Engineer: Which surface of this urease-associated protein does the nanobody cover? Here are the sequences, each numbered straight along its chain.

Target: MLALRPNCEYCDRDLPPDSPDARICSYECTFCADCVETVLFDVCPNCGGGFVPRPIRPSTERRPGVSLARQPASDERVRLKYGRSEVAAFVRAVRDIPPQAGSASRRAPAISPTGRDESSRAARAAAE

Starting binder: EVQLVESGGGLVQAGGSLRLSCVASGIDVEKYEIAWYRQPPGNERDWVATIIRDHPNYADSVKGRFTVSRDNAKNTLYLQMNSLEPEDTATYYCWDSRYDIWGQGTLVTVSS

Predicted complex (target, then binder):
Amino acid sequence: MLALRPNCEYCDRDLPPDSPDARICSYECTFCADCVETVLFDVCPNCGGGFVPRPIRPSTERRPGVSLARQPASDERVRLKYGRSEVAAFVRAVRDIPPQAGSASRRAPAISPTGRDESSRAARAAAE
Amino acid sequence: EVQLVESGGGLVQAGGSLRLSCVASGIDVEKYEIAWYRQPPGNERDWVATIIRDHPNYADSVKGRFTVSRDNAKNTLYLQMNSLEPEDTATYYCWDSRYDIWGQGTLVTVSS
């Protein structure tokens, strides 16, 4: 059963069960539309897949035994385990967006969409 | 080419205030995440604040004291820092999530 998560994993914004702004990936990770559009560019940082709008569970019992009251939303807040730079590097690698030349934070050119981006590897090592 | 330029750092007494600016070029501050980080002396960079569309978000250590905002006409992100403490001493950076670009940083020193 789909868990209706209470928040965006990236920015921690509240996403109540009836929010039109919640998005889910194939593993049911939950993000807000603004993060999906402006940060993630339709790439889930947990699985690398895309997103769809989260369906709304009706509050009224239109069929016996099924409603938001009978199957409540989750209250478990989940936060993304990756740092912001690590997420950016992963998203860029999946989208094949090359690093900008001349940047102060510049690294050696990323190995394209094989998932072997230096930023992702470096940030992951630091986080672990 | 994307560039981020921080300014407004300096020396301030504990309890004081500073306003930092991050002027962006080559990237639209309204359409993409640009965030504030800080690096205390001898430590790693820590996330401080971001604004995504109209939603600000803050690290617990700065909530209620710092305010992030943006001026879309000037393509500029601001960090208003109030009630500064010696622990806020750091080089403050802005960072763009789209291209993973950092600014040069601006030093903030809070003396007791």

Analyst: It covers the target's loop around Y10 and R13, the helix from D34 to V39, neighbouring F41, and another helix bearing R84 and S85. Every complex here is a model, and every outcome is computed rather than measured.

Engineer: How does I52→L/H55→R/S97→P compare with the starting binder in affinity?

Analyst: It is predicted to fall far short, with no reliable placement on the target. Originally, I52 in CDR2 rests against target Y10, D34 and C35, H55 meets target R13, and S97 in CDR3 only grazes the surface. Arginine might repel R13 and proline might distort CDR3, but this round cannot separate the causes.

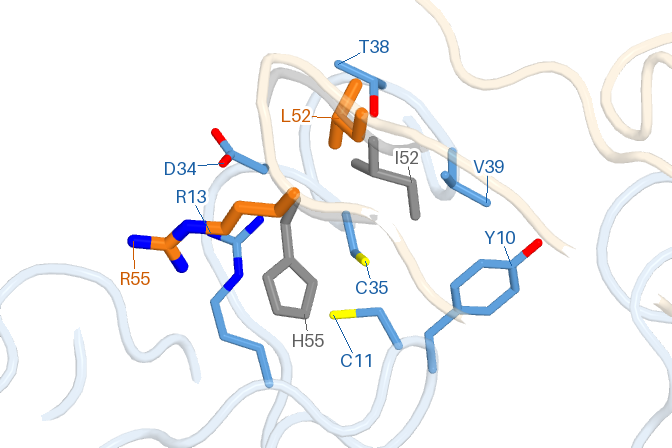
I52→L and H55→R laid onto the earlier pose near target Y10, R13 and D34, with old side chains gray, new ones orange and target residues blue. Only one of the repeated predictions is pictured each time, with dashes for its possible hydrogen bonds; the text follows the consensus of the predictions, so the two can differ.

Engineer: True or false: Y99→F weakens binding.

Analyst: False; predicted binding hardly shifts. This CDR3 tyrosine only brushes target R92 and I97, and phenylalanine still brushes R92, so the hydroxyl seems dispensable here. The starting design stays.

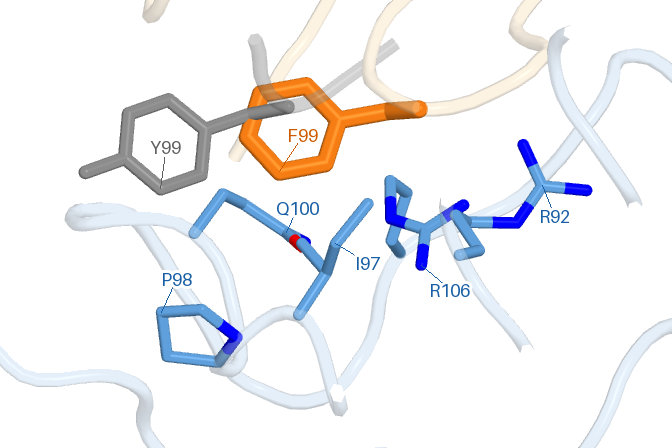
Y99→F near target R92 and I97.

Engineer: Hypothetically, would Y32→T/E33→D/R53→L make binding worse or better?

Analyst: Much worse, by prediction, and the docking becomes uncertain. In CDR1, Y32 lies against target F41, while E33 hydrogen-bonds to target Y10 and forms a salt bridge with R84. In CDR2, R53 pairs with target E37. Shrinking the first two and removing the last one's charge puts all of these at risk together.

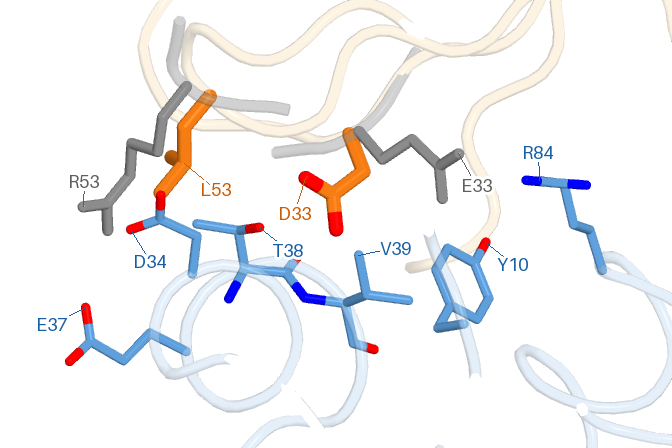
E33→D and R53→L laid onto the earlier pose near target Y10, E37 and R84.

Engineer: Would ordering Y32→W/N57→G/Y99→V give me a better binder?

Analyst: No, a far worse one is expected, with no dependable pose. Tryptophan adds bulk where Y32 meets target F41, glycine removes the CDR2 side chain bonded to the backbone of target C11, and valine replaces a lightly engaged ring. Any of them could contribute.

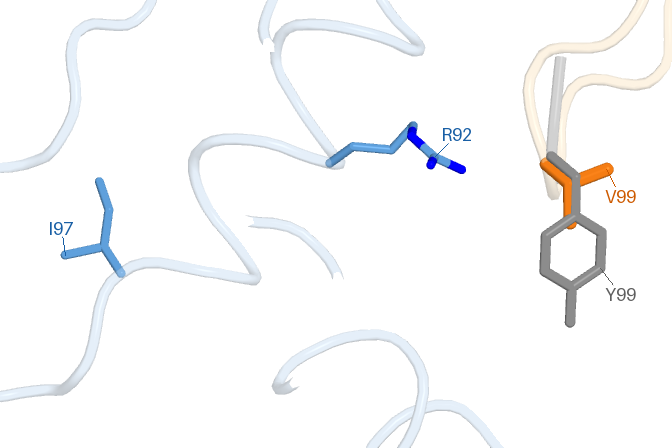
Y99→V near target R92 and I97.

Engineer: My colleague thinks K31→H/N57→W/I101→N binds more poorly than the running best. Is that so?

Analyst: The prediction agrees with your colleague. Binder position 31 skims target T38 either way. W57 keeps the bond to target C11 and spreads over D12 and R13, but N101 loosens the hold I101 has on target Q100. The binder also shifts, bringing its R98 near the like-charged target R95, which may offset the added contact.

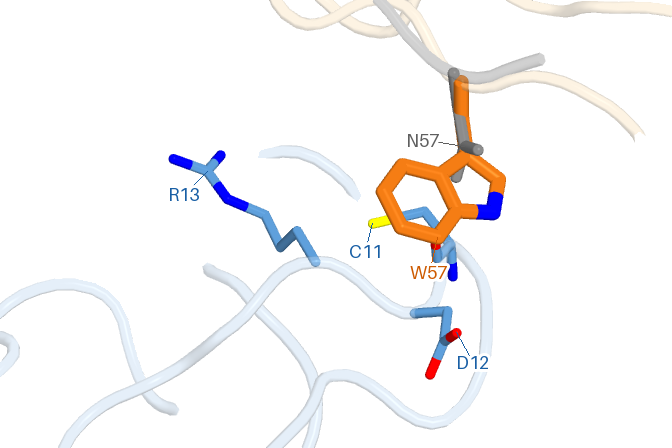
N57→W beside target C11, D12 and R13.

Engineer: How does R53→N measure up against the running best?

Analyst: It is a close match in predicted affinity, and is not carried forward. Arginine lies along target D34 and T38 and pairs with E37. Asparagine gives up that salt bridge but hydrogen-bonds to D34 as the pose adjusts. A neutral polar group apparently serves this acidic patch about as well.

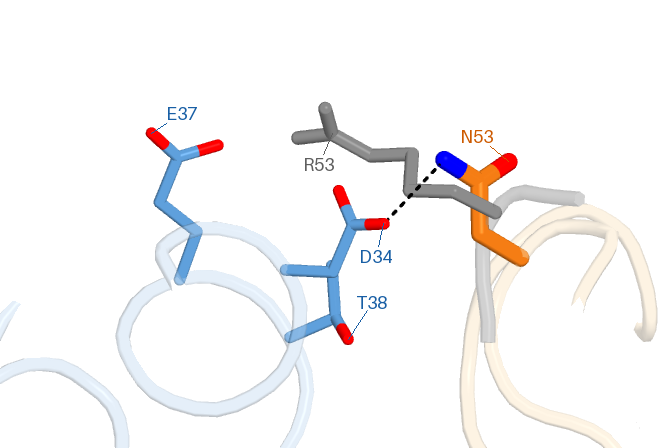
R53→N near target D34, E37 and T38.

Engineer: True or false: R53→L makes a weaker binder.

Analyst: True, it is predicted to be much weaker, and the model finds no convincing placement. Leucine can neither pair with target E37 nor hydrogen-bond to D34. Since asparagine is tolerated, polarity probably matters more than charge here. This mutation could also be enough to explain the third round.

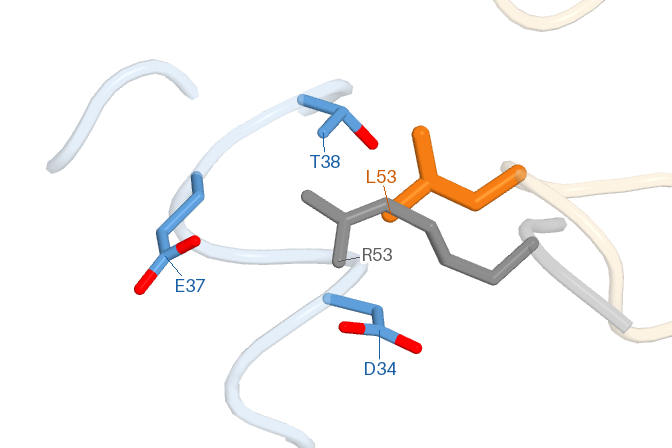
R53→L near target D34, E37 and T38.

Engineer: Would Y32→F/S97→T/I101→Y help or hurt?

Analyst: It is expected to hurt. Binder F32 still meets target F41, and T97 remains marginal. Y101 gives up the contact with target Q100, as does binder V2 in the shifted pose. Those losses may matter, though no single mutation can be blamed.

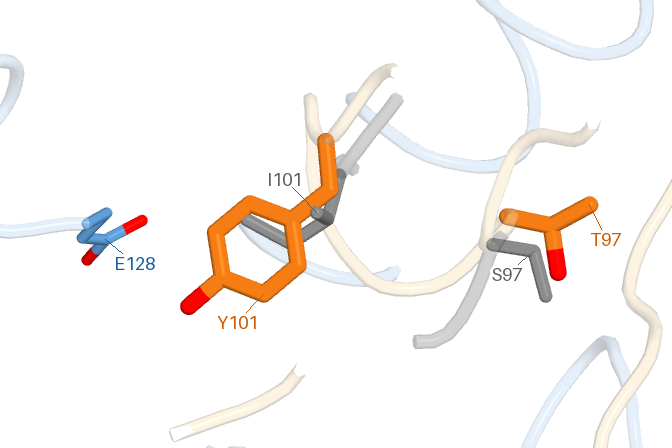
I101→Y and S97→T, with the old binder laid onto the new pose and target E128 drawn.

Engineer: Would I get a better binder by ordering E33→F?

Analyst: No, the prediction is far worse, and the pose is uncertain. The binder's glutamate ties together target Y10 and R84 through a hydrogen bond and a salt bridge, while touching V39. A bulky nonpolar ring can make neither bond, which likely explains the drop.

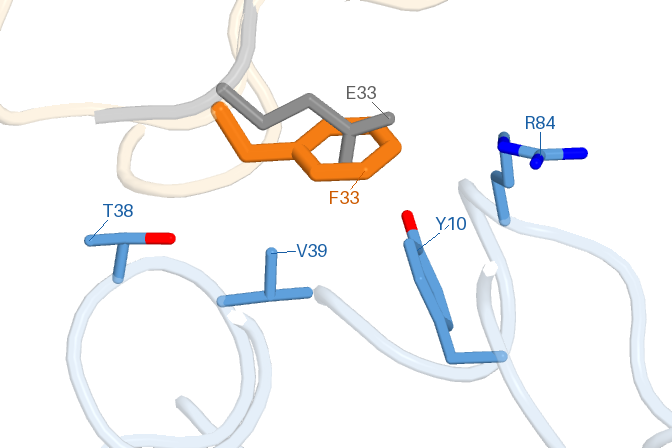
E33→F laid onto the earlier pose among target Y10, T38, V39 and R84.

Engineer: Is my colleague right that I52→P binds more poorly?

Analyst: Yes, far more poorly in the model, which cannot settle on a placement. Isoleucine fits against target Y10, D34 and C35. Proline has less reach and constrains the backbone, so it may spoil both that fit and the shape of CDR2.

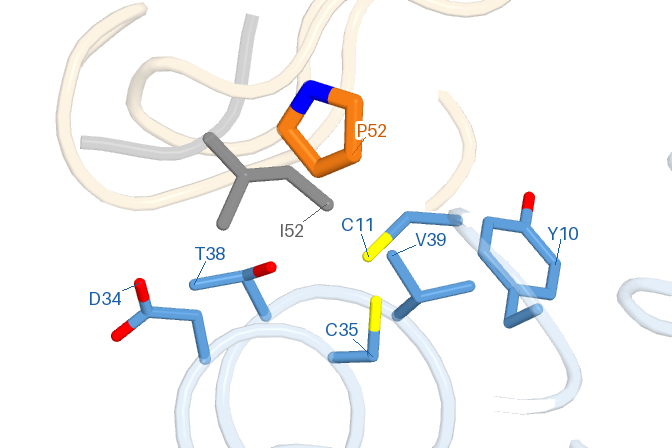
I52→P near target Y10, D34 and C35.

Engineer: Where does K31→S stand relative to the running best?

Analyst: About level in predicted affinity, so the starting design remains. Lysine and serine both merely skim target T38, suggesting that this CDR1 side chain does little in this complex.

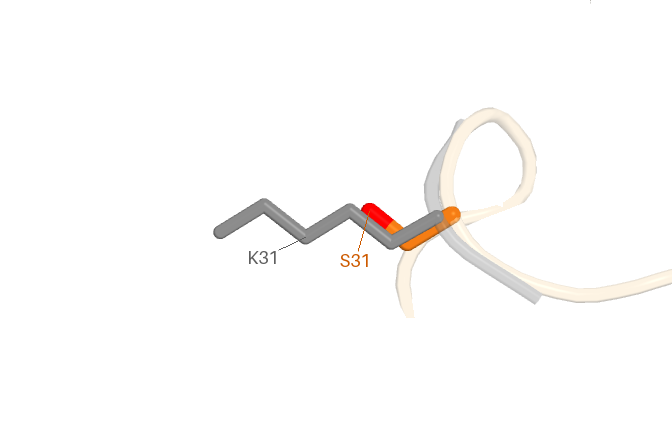
K31→S, with no target residue close enough to be drawn.

Engineer: True or false: T50→S/R98→W/D100→N weakens binding.

Analyst: False, it is predicted to bind more strongly, and becomes the running best. In CDR3, W98 keeps arginine's contact with target F41 and adds packing and a backbone hydrogen bond with target R95. Where D100 hardly engages, N100 hydrogen-bonds to target S85 and rests on A88. S50 in CDR2, like threonine, only grazes target R84.

The pose shifts, so binder S97 bonds to the backbone of target T38 while N57 releases C11. The CDR3 gains look like the reason, but all three mutations share the credit.

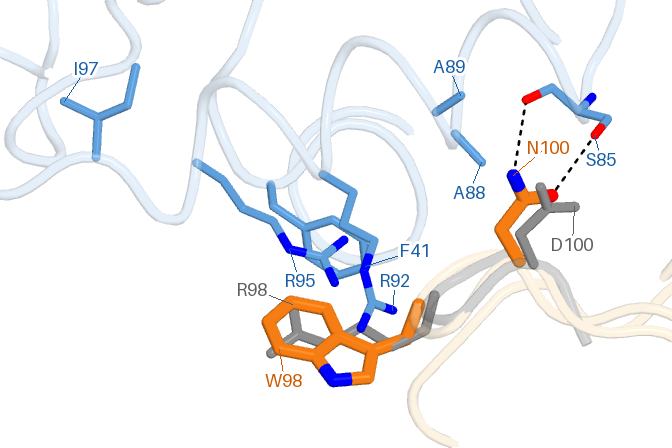
D100→N and R98→W near target F41, S85, A88 and R95.

Engineer: Suppose I add Y32→F to that. Worse or better?

Analyst: Better, by prediction, and it is carried forward. Phenylalanine keeps target F41 and also reaches I111 and P113, while binder D28 gains hydrogen bonds to the backbone of target P113 and G115. Losing the hydroxyl plausibly lets this loop close against a nonpolar ring. The same mutation appears in the weaker eighth-round variant, so its companions or the background evidently matter.

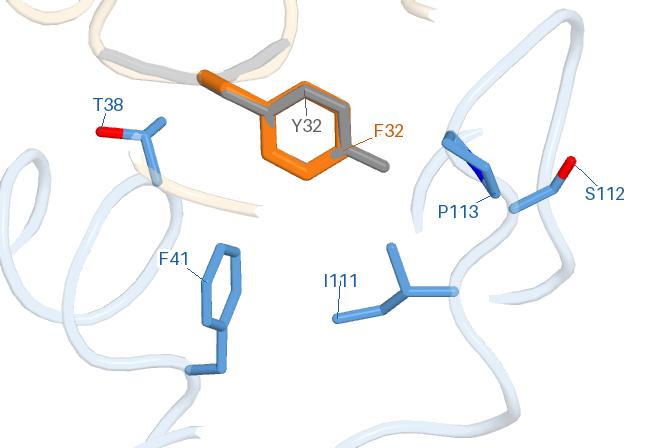
Y32→F near target F41, I111 and P113, with the old binder laid onto the new pose.

Engineer: Would ordering S50→D improve on what I now have?

Analyst: No, it is expected to bind far worse. Aspartate turns a glancing contact with target R84 into a salt bridge, but the pose shifts and binder D28 and K31 lose bonds to the backbone of target G115 and S112. Binder E33 already pairs with R84, so another acid may crowd that site.

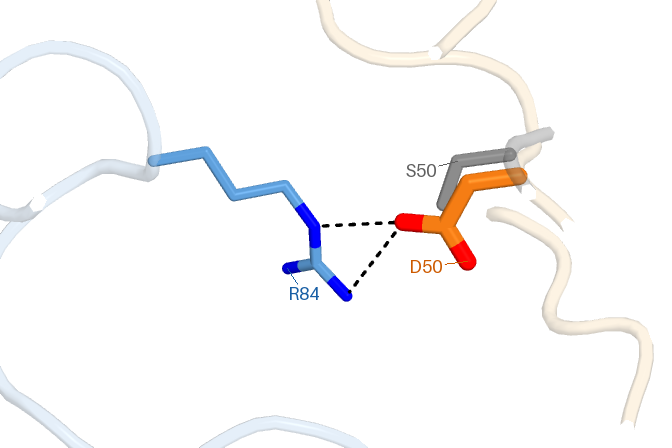
S50→D beside target R84.

Engineer: My colleague expects W98→I to bind more poorly than the running best. Do you?

Analyst: Yes, the model predicts weaker binding. The binder's tryptophan now spans target F41, R95, I111 and P113, whereas isoleucine retains only F41. Binder D28 also loses the target loop from P113 to G115. Hydrophobicity alone seems insufficient without the broad ring.

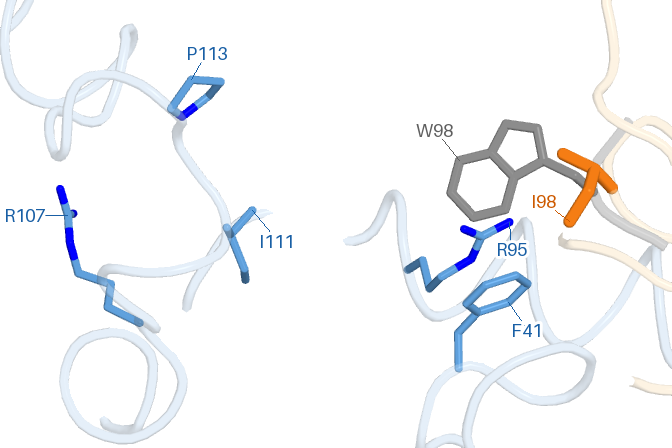
W98→I near target F41, R95, I111 and P113.

Engineer: How does I34→M compare with the running best?

Analyst: It comes out ahead in predicted affinity and takes over. Neither side chain at this CDR1 position keeps in contact with the target. Elsewhere, binder S50 gains a hydrogen bond to target R84 and R53 regains T38, while other packing is lost. The effect may be indirect, and the contacts do not clearly explain it.

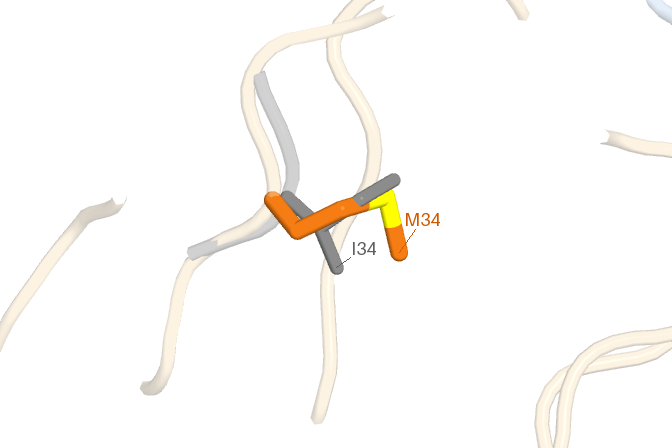
I34→M, with no target residue close enough to be drawn.

Engineer: True or false: G26→S/K31→N/W98→D makes a weaker binder.

Analyst: True, far weaker by prediction. Binder K31 by now bonds to the backbone of target S112 and G115 and pairs with D117, and asparagine loses all of that. D98 makes a backbone hydrogen bond with target R92 but abandons tryptophan's packing, and S26 loses glycine's faint touch on the target loop. Together they seem to release that loop.

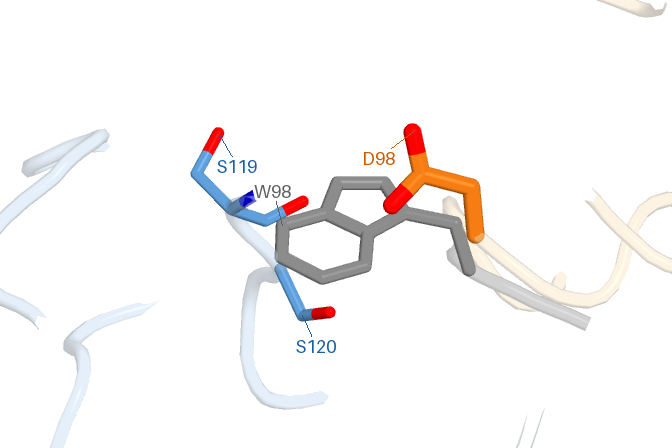
W98→D, with the old binder laid onto the new pose and target S119 and S120 drawn.

Engineer: Which design is best overall?

Analyst: The one carrying Y32→F/I34→M/T50→S/R98→W/D100→N. It is predicted to bind far better than the start, with a confidently modelled interface.

Final binder: EVQLVESGGGLVQAGGSLRLSCVASGIDVEKFEMAWYRQPPGNERDWVASIIRDHPNYADSVKGRFTVSRDNAKNTLYLQMNSLEPEDTATYYCWDSWYNIWGQGTLVTVSS

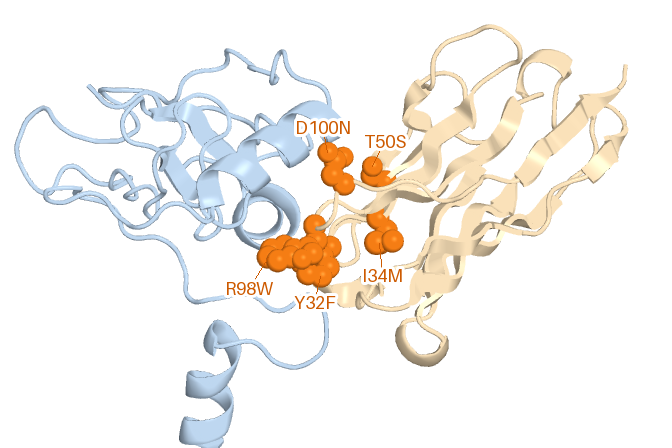
The final complex, with the target pale blue, the binder pale orange and side chains that differ from the start as orange spheres.

Engineer: What does this target want from a binder?

Analyst: The predictions favor aromatic rings at binder positions 32 and 98, specifically phenylalanine and tryptophan, against target F41, I111 and P113, with binder D28 and K31 holding the adjoining loop. They favor glutamate at 33 for target Y10 and R84, isoleucine at 52 against Y10 and V39, and a polar hydrogen-bond donor at 53 for the acidic D34 and E37. Methionine at 34 appears to help indirectly. Small, neutral S50 by target R84 and N100 by target S85 also fit, though neither is tested alone.

They disfavor phenylalanine at 33, proline at 52, leucine at 53, a smaller hydrophobe in place of W98, and aspartate at 50, even though it forms a salt bridge.